A nanobody against an archaeal TfoX N-terminal domain-containing protein

How does a binder grip a surface rich in charged side chains that water already solvates well? That was the problem at this site on an archaeal TfoX N-terminal domain-containing protein, where an acidic helical face lay beside strands offering little hydrophobic surface.

The target sequence was: MKYFDPEKMGQIRDELEEEILQWPGVSTREMMGCLCYLHGKSMIAFLVTDGIVMSKLSEEEQKDLSKVSKKVSFKIGGKTIRKPVWELRTRDNLRTILPFLKKSYEATTKSKK

The starting nanobody was: QVQLQESGGGLVQPGGSLRLSCAASGFTFDWNYMYWVRQAPEKGLEWVSTISPSGRITYYKDSVKGRFTVSRDNAKNTLYLQMNSLKPEDAAQYYCAKPKPGYIPPGYVTDEKIYRGQGTQVTVSS

Co-folded model of the target and the binder:
Amino acid sequence: MKYFDPEKMGQIRDELEEEILQWPGVSTREMMGCLCYLHGKSMIAFLVTDGIVMSKLSEEEQKDLSKVSKKVSFKIGGKTIRKPVWELRTRDNLRTILPFLKKSYEATTKSKK
Amino acid sequence: QVQLQESGGGLVQPGGSLRLSCAASGFTFDWNYMYWVRQAPEKGLEWVSTISPSGRITYYKDSVKGRFTVSRDNAKNTLYLQMNSLKPEDAAQYYCAKPKPGYIPPGYVTDEKIYRGQGTQVTVSS
Repeated sequence: MKYFDPEKMGQIRDELEEEILQWPGVSTREMMGCLCYLHGKSMIAFLVTDGIVMSKLSEEEQKDLSKVSKKVSFKIGGKTIRKPVWELRTRDNLRTILPFLKKSYEATTKSKK
Repeated sequence: QVQLQESGGGLVQPGGSLRLSCAASGFTFDWNYMYWVRQAPEKGLEWVSTISPSGRITYYKDSVKGRFTVSRDNAKNTLYLQMNSLKPEDAAQYYCAKPKPGYIPPGYVTDEKIYRGQGTQVTVSS
């Protein structure tokens, strides 16, 4: 089952990846029908159609993001994802979420010793 | 299993044109960056071009900019390279390539980081 539509998301993915793939140690992987961004073995985020889940945001960062972005519902395996899925449909959406995506990435650099 | 099959090579005179094709299977083609690389006799692999999964963003080695055009048809799982104004220095075995790690920055491609096909020979001679 595919939960990421590359045709629909193509322009948004291209613009997001021009930014994130320059960050040290970032790679992509297809996992469970989603497009995942990793730092080493740690998940930074994953894309679904019209949405992004950011894996390492603190509760405070999620509250800040909620002030400027919308949560959307998304189903995997017929069940709604329990983690927040942030709307990612437009360039404005992308511009809004990029600083938070960087915070999720930075958290992956701090968590291991 | 990743399979890549290149075709469309041949012998042309300087200034001539060729269109290379690559049939892809065994992976999700439209999720992947795709690459053209080439190898001349007694030389290492040389990166030629990269195209984003959507086909909207393209990158080229400086020496081929304006002469080569990479494109893809995601409905047909096919990668293309249109080569115009061919020069003797373009003669090489051309390979379609899929990166193992999802993405390799332009200019950092090495043989151990990619899957590639058997290649197709481009020969430019007067």

Numbering runs sequentially along each chain, not by an antibody scheme. All structures and binding changes here were computed, not measured. Each variant was made from the best design so far, the reference, and compared with it.

With W to F at position 31 and R to Y at position 56 in place, the binder was predicted to outperform the starting design. In CDR1, the smaller F31 kept target E30 and L35 and reached M1, giving up other contacts. In CDR2, R56 had touched only target Q11, whereas Y56 lay against G10, Q11 and D14, with a backbone hydrogen bond to D14. This variant could not divide the credit, and both replacements were carried forward.

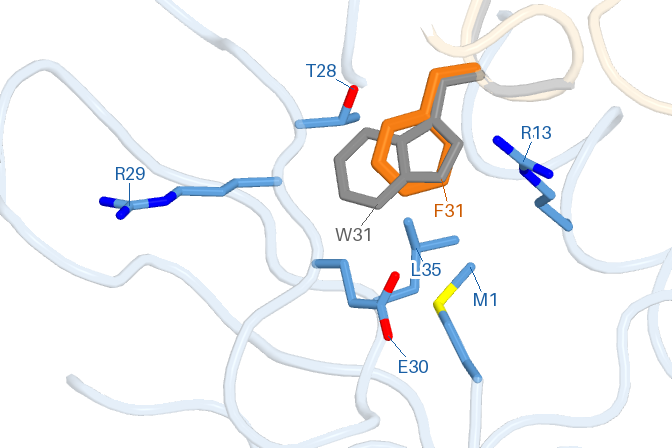
W to F at position 31, old binder overlaid on the new pose, with the old side chain gray, the new orange, and target residues including M1, E30 and L35 blue. The close-ups each come from a single predicted structure, whose polar contacts are dashed; some don't hold up in repeat predictions, and the text doesn't count them.

Swapped into the reference, T to Y at position 28 sharply impaired predicted binding. This CDR1 threonine had no stable contact in the reference, and the variant could not be placed reliably, so contacts did not explain the loss.

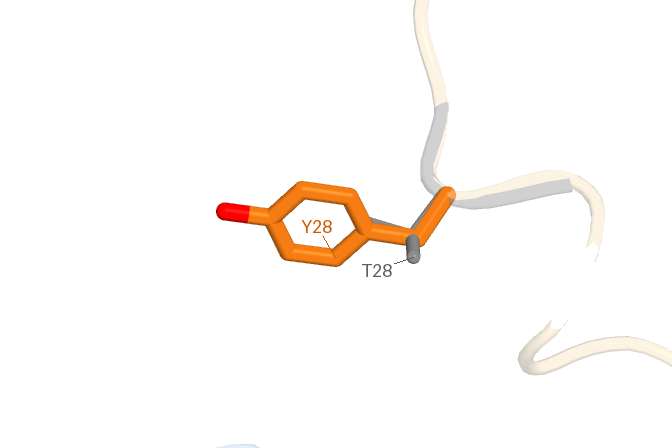
T to Y at binder position 28, overlaid on the earlier pose, with no target residue nearby.

The computed result for I to Q at position 57 was much weaker binding. In CDR2, I57 had rested against target D14, E15 and E18, and glutamine gave no dependable pose. Even acidic side chains have hydrocarbon stems, which probably suited isoleucine better.

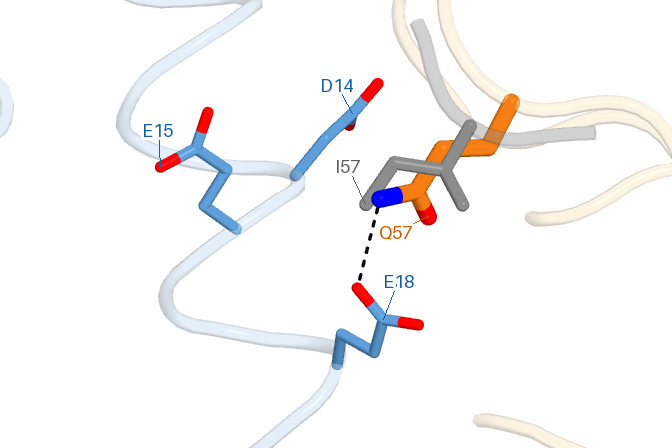
I to Q at position 57, beside target D14, E15 and E18.

Here is what Y to Q at position 56 and Y to R at position 59 did together: they lowered predicted affinity. R59 made a salt bridge to target E18 in place of a hydrogen bond, but Q56 retained only target Q11, and backbone hydrogen bonds to R13 and D14 disappeared. The new charge pair apparently could not compensate.

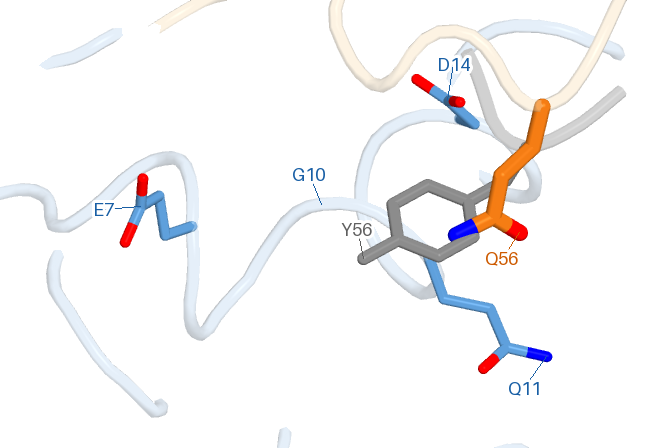
Y to Q at position 56, near target G10, Q11 and D14.

With G to H at position 55, the binder beat the reference in the predictions, and the replacement was kept. Both residues made a backbone hydrogen bond from CDR2 to target D14, so the contacts left the gain unexplained.

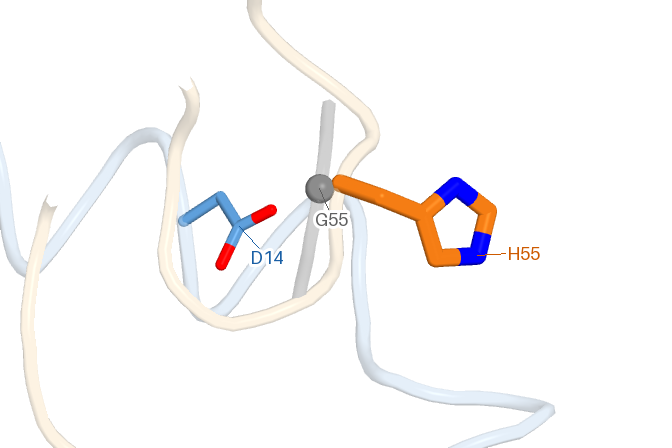
G to H at position 55, beside target D14.

Introduced together, S to G at position 54 and Y to F at position 59 hardly altered modelled binding, and neither was kept. Removing the hydroxyls cost side-chain hydrogen bonds to target D14 and E18. Meanwhile, binder Y33 gained contacts with target E17 and L21, perhaps offsetting the losses.

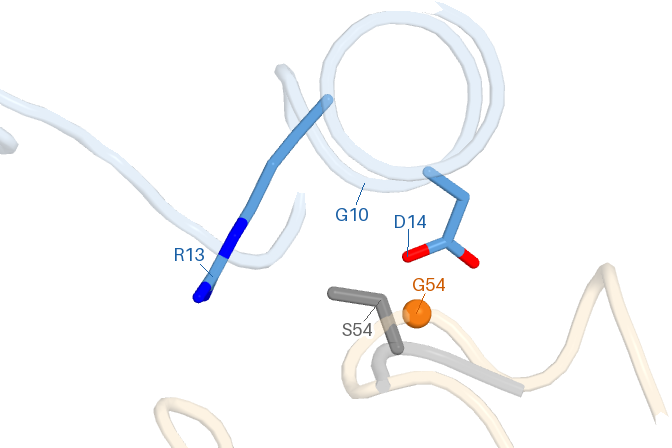
S to G at position 54, with target G10, R13 and D14.

Computed again on the reference that now carried H55, T to Y at position 28 gave far weaker binding. This time the tyrosine touched target K2 and E30, and binder D30 formed a salt bridge with K2. Added contacts did not guarantee a better design.

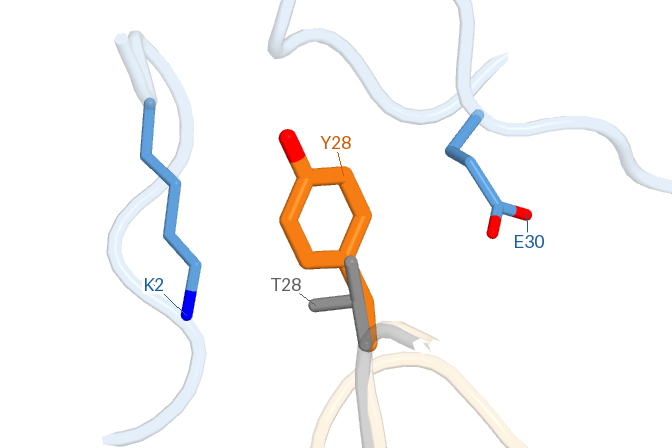
T to Y at binder position 28, old binder overlaid on the new pose, near target K2 and E30.

As for S to R at position 52, it greatly lowered predicted affinity. The serine had nestled against target D14 and hydrogen-bonded to it, while arginine yielded no reliable pose. Its charge complemented the helix, but its bulk probably did not fit.

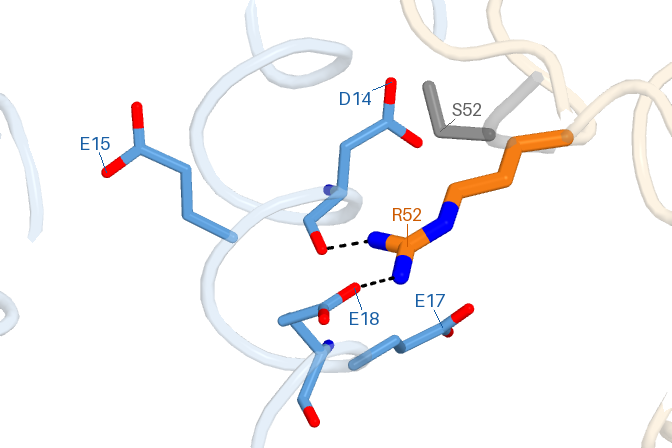
S to R at position 52, with target D14, E15, E17 and E18.

With S to N at position 52, the modelled binder fell far below the reference. Asparagine can also donate hydrogen bonds, yet the pose was again uncertain. Both results suggested that target D14 favored a short hydroxyl-bearing partner here.

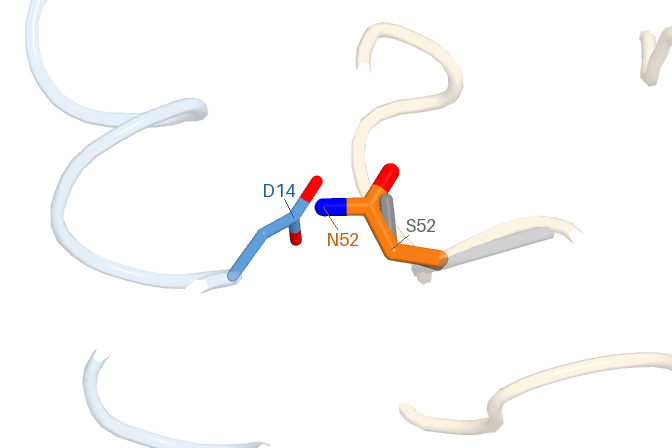
S to N at position 52, overlaid on the earlier pose, beside target D14.

Placed in the reference, S to R at position 54 severely impaired predicted binding. S54 had touched target G10 and bonded to D14 through both backbone and side chain. Arginine left the pose unresolved, perhaps because its long, positive side chain was poorly accommodated near target R13.

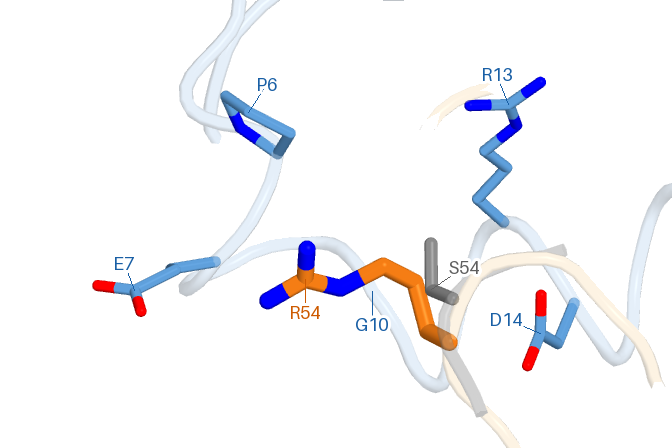
S to R at position 54, near target G10, R13 and D14.

The calculation for S to I at position 54 returned much weaker binding. No trustworthy pose emerged. Since glycine had been tolerated in a paired replacement, isoleucine's branched, nonpolar bulk seemed a likelier cause than the lost hydroxyl bond to target D14.

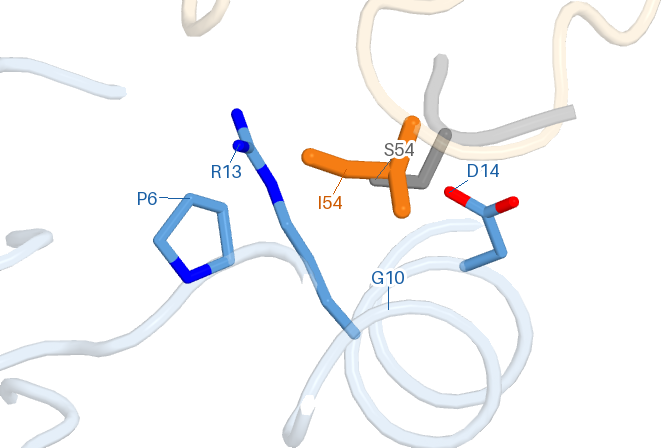
S to I at position 54, near target P6, G10, R13 and D14.

Here is what Y to H at position 56 did: it reduced expected affinity. Histidine preserved the contacts with target G10 and Q11 and the backbone bond to D14, so no missing partner explained the decline. Possibly the smaller, more polar ring covered the helix less well.

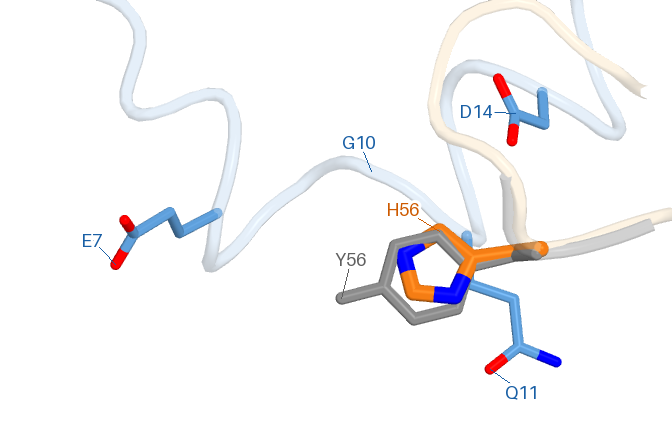
Y to H at position 56, with target G10, Q11 and D14.

With P to G at position 53 and Y to R at position 56, the binder was predicted to do far worse than the reference. P53 had only grazed target R13, D14 and E17, while Y56 had covered G10 and Q11. The variant had no convincing pose, which could have reflected a floppier CDR2, the lost aromatic ring, or both.

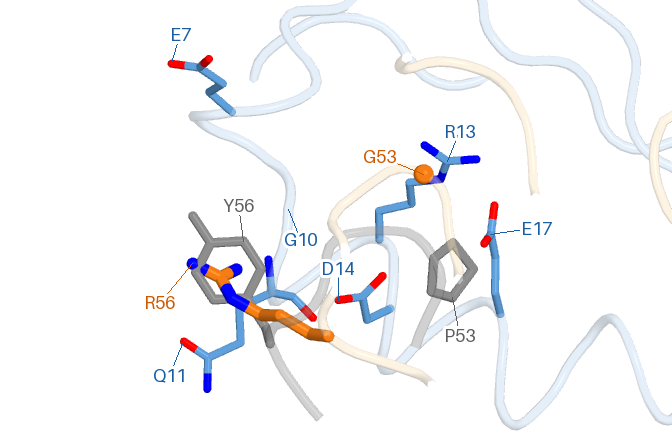
P to G at position 53 and Y to R at position 56, near target G10, Q11, R13, D14 and E17.

Swapped in alone, the reversal F to W at position 31 strongly impaired computed binding. Phenylalanine had lain against the target's M1, T28, R29 and L35, whereas tryptophan met K2, E30, G33 and C34. The larger ring apparently could not occupy the same seat, which supported a role for F31 in the first gain.

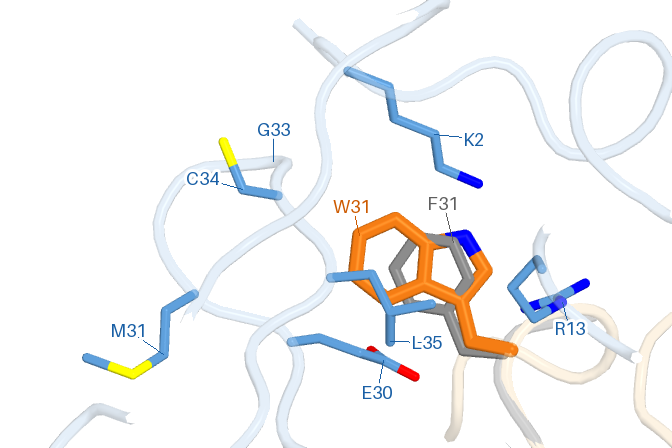
F to W at position 31, old binder overlaid on the new pose, near target K2, E30, G33, C34 and L35.

The computed result for S to H at position 54 was much tighter binding, and this variant became the reference. H54 kept the contact with target G10 and the backbone bond to D14, packed against R13 and D14, and hydrogen-bonded to R13. Binder Y33 also engaged target E17 and L21. A flat ring that can accept a hydrogen bond when neutral plausibly suited R13 as neither arginine nor isoleucine could.

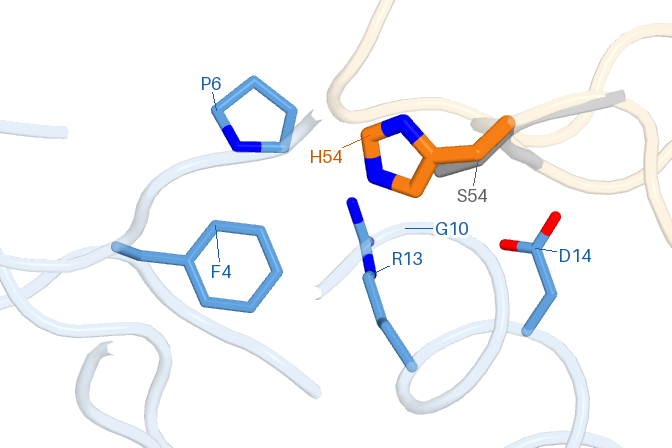
S to H at position 54, with target G10, R13 and D14.

Then came F to W at position 31 with Y to R at position 56, which lowered predicted affinity steeply. F31 had reached the target's strands and Y56 its helix, and restoring the starting residues left no credible pose, even with H54 present.

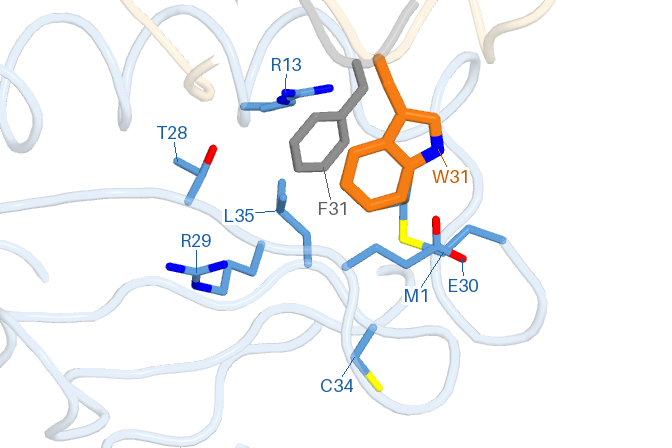
F to W at position 31, near the target's M1, T28, R29, E30 and L35.

With D to M at position 30, the binder roughly matched the reference in predicted binding, and D30 stayed. Methionine added a contact with target P6 and kept the backbone hydrogen bond to R13, suggesting that this CDR1 position worked mainly through its main chain.

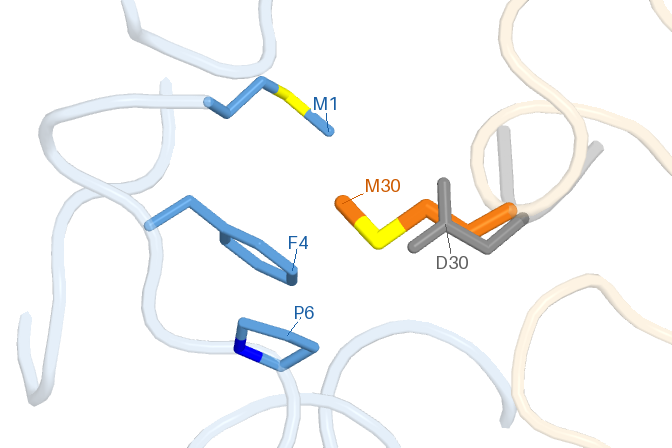
D to M at position 30, near target M1, F4 and P6.

Put into the reference, Y to L at position 56 greatly weakened modelled binding. Leucine held on to target D14 but lost G10 and Q11, and binder F31 lost the target's T28 and R29. Hydrophobicity alone seemed a poor substitute for tyrosine's broad ring.

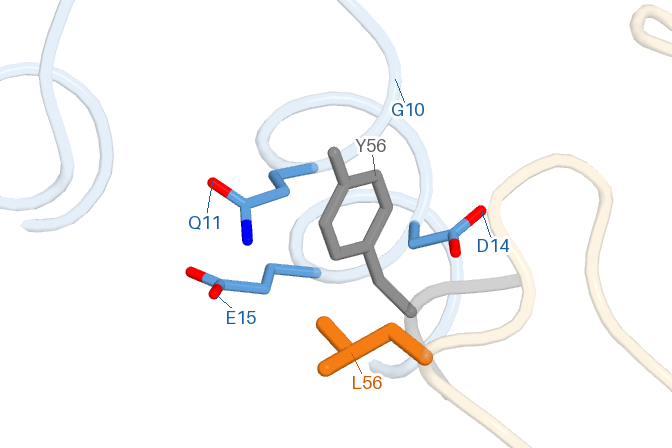
Y to L at position 56, with target G10, Q11, D14 and E15.

The best design overall therefore carried F31, H54, H55 and Y56, and was predicted to bind far better than the start, with a confidently modelled interface. Its sequence was: QVQLQESGGGLVQPGGSLRLSCAASGFTFDFNYMYWVRQAPEKGLEWVSTISPHHYITYYKDSVKGRFTVSRDNAKNTLYLQMNSLKPEDAAQYYCAKPKPGYIPPGYVTDEKIYRGQGTQVTVSS

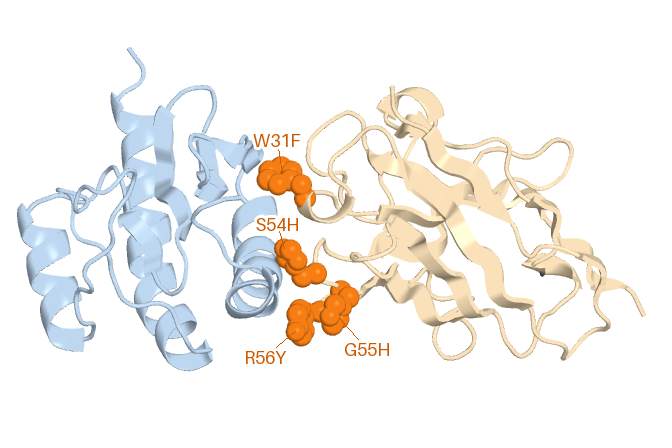
The whole final complex, target pale blue and binder pale orange, with side chains that differ from the start as orange spheres.

So what did this target want? The predictions favored a CDR2 fitted closely around target D14: a small hydroxyl at binder position 52, histidine at 54 reaching target R13, histidine at 55, tyrosine at 56 over target G10 and Q11, and nonpolar isoleucine at 57, with backbone hydrogen bonds from 54 through 56 converging on D14. In CDR1, they favored phenylalanine at 31 against the strands and accepted aspartate or methionine at 30. Binder Y33 and Y103 touched target L21 but were never varied.

The predictions argued against tyrosine at binder position 28, tryptophan at 31, larger residues at 52, arginine or isoleucine at 54, glutamine at 57, and giving up tyrosine at 56. Acidic as the helix was, every variant that introduced arginine fared worse, so close fit and well-placed hydrogen bonds appeared to matter more than opposite charge.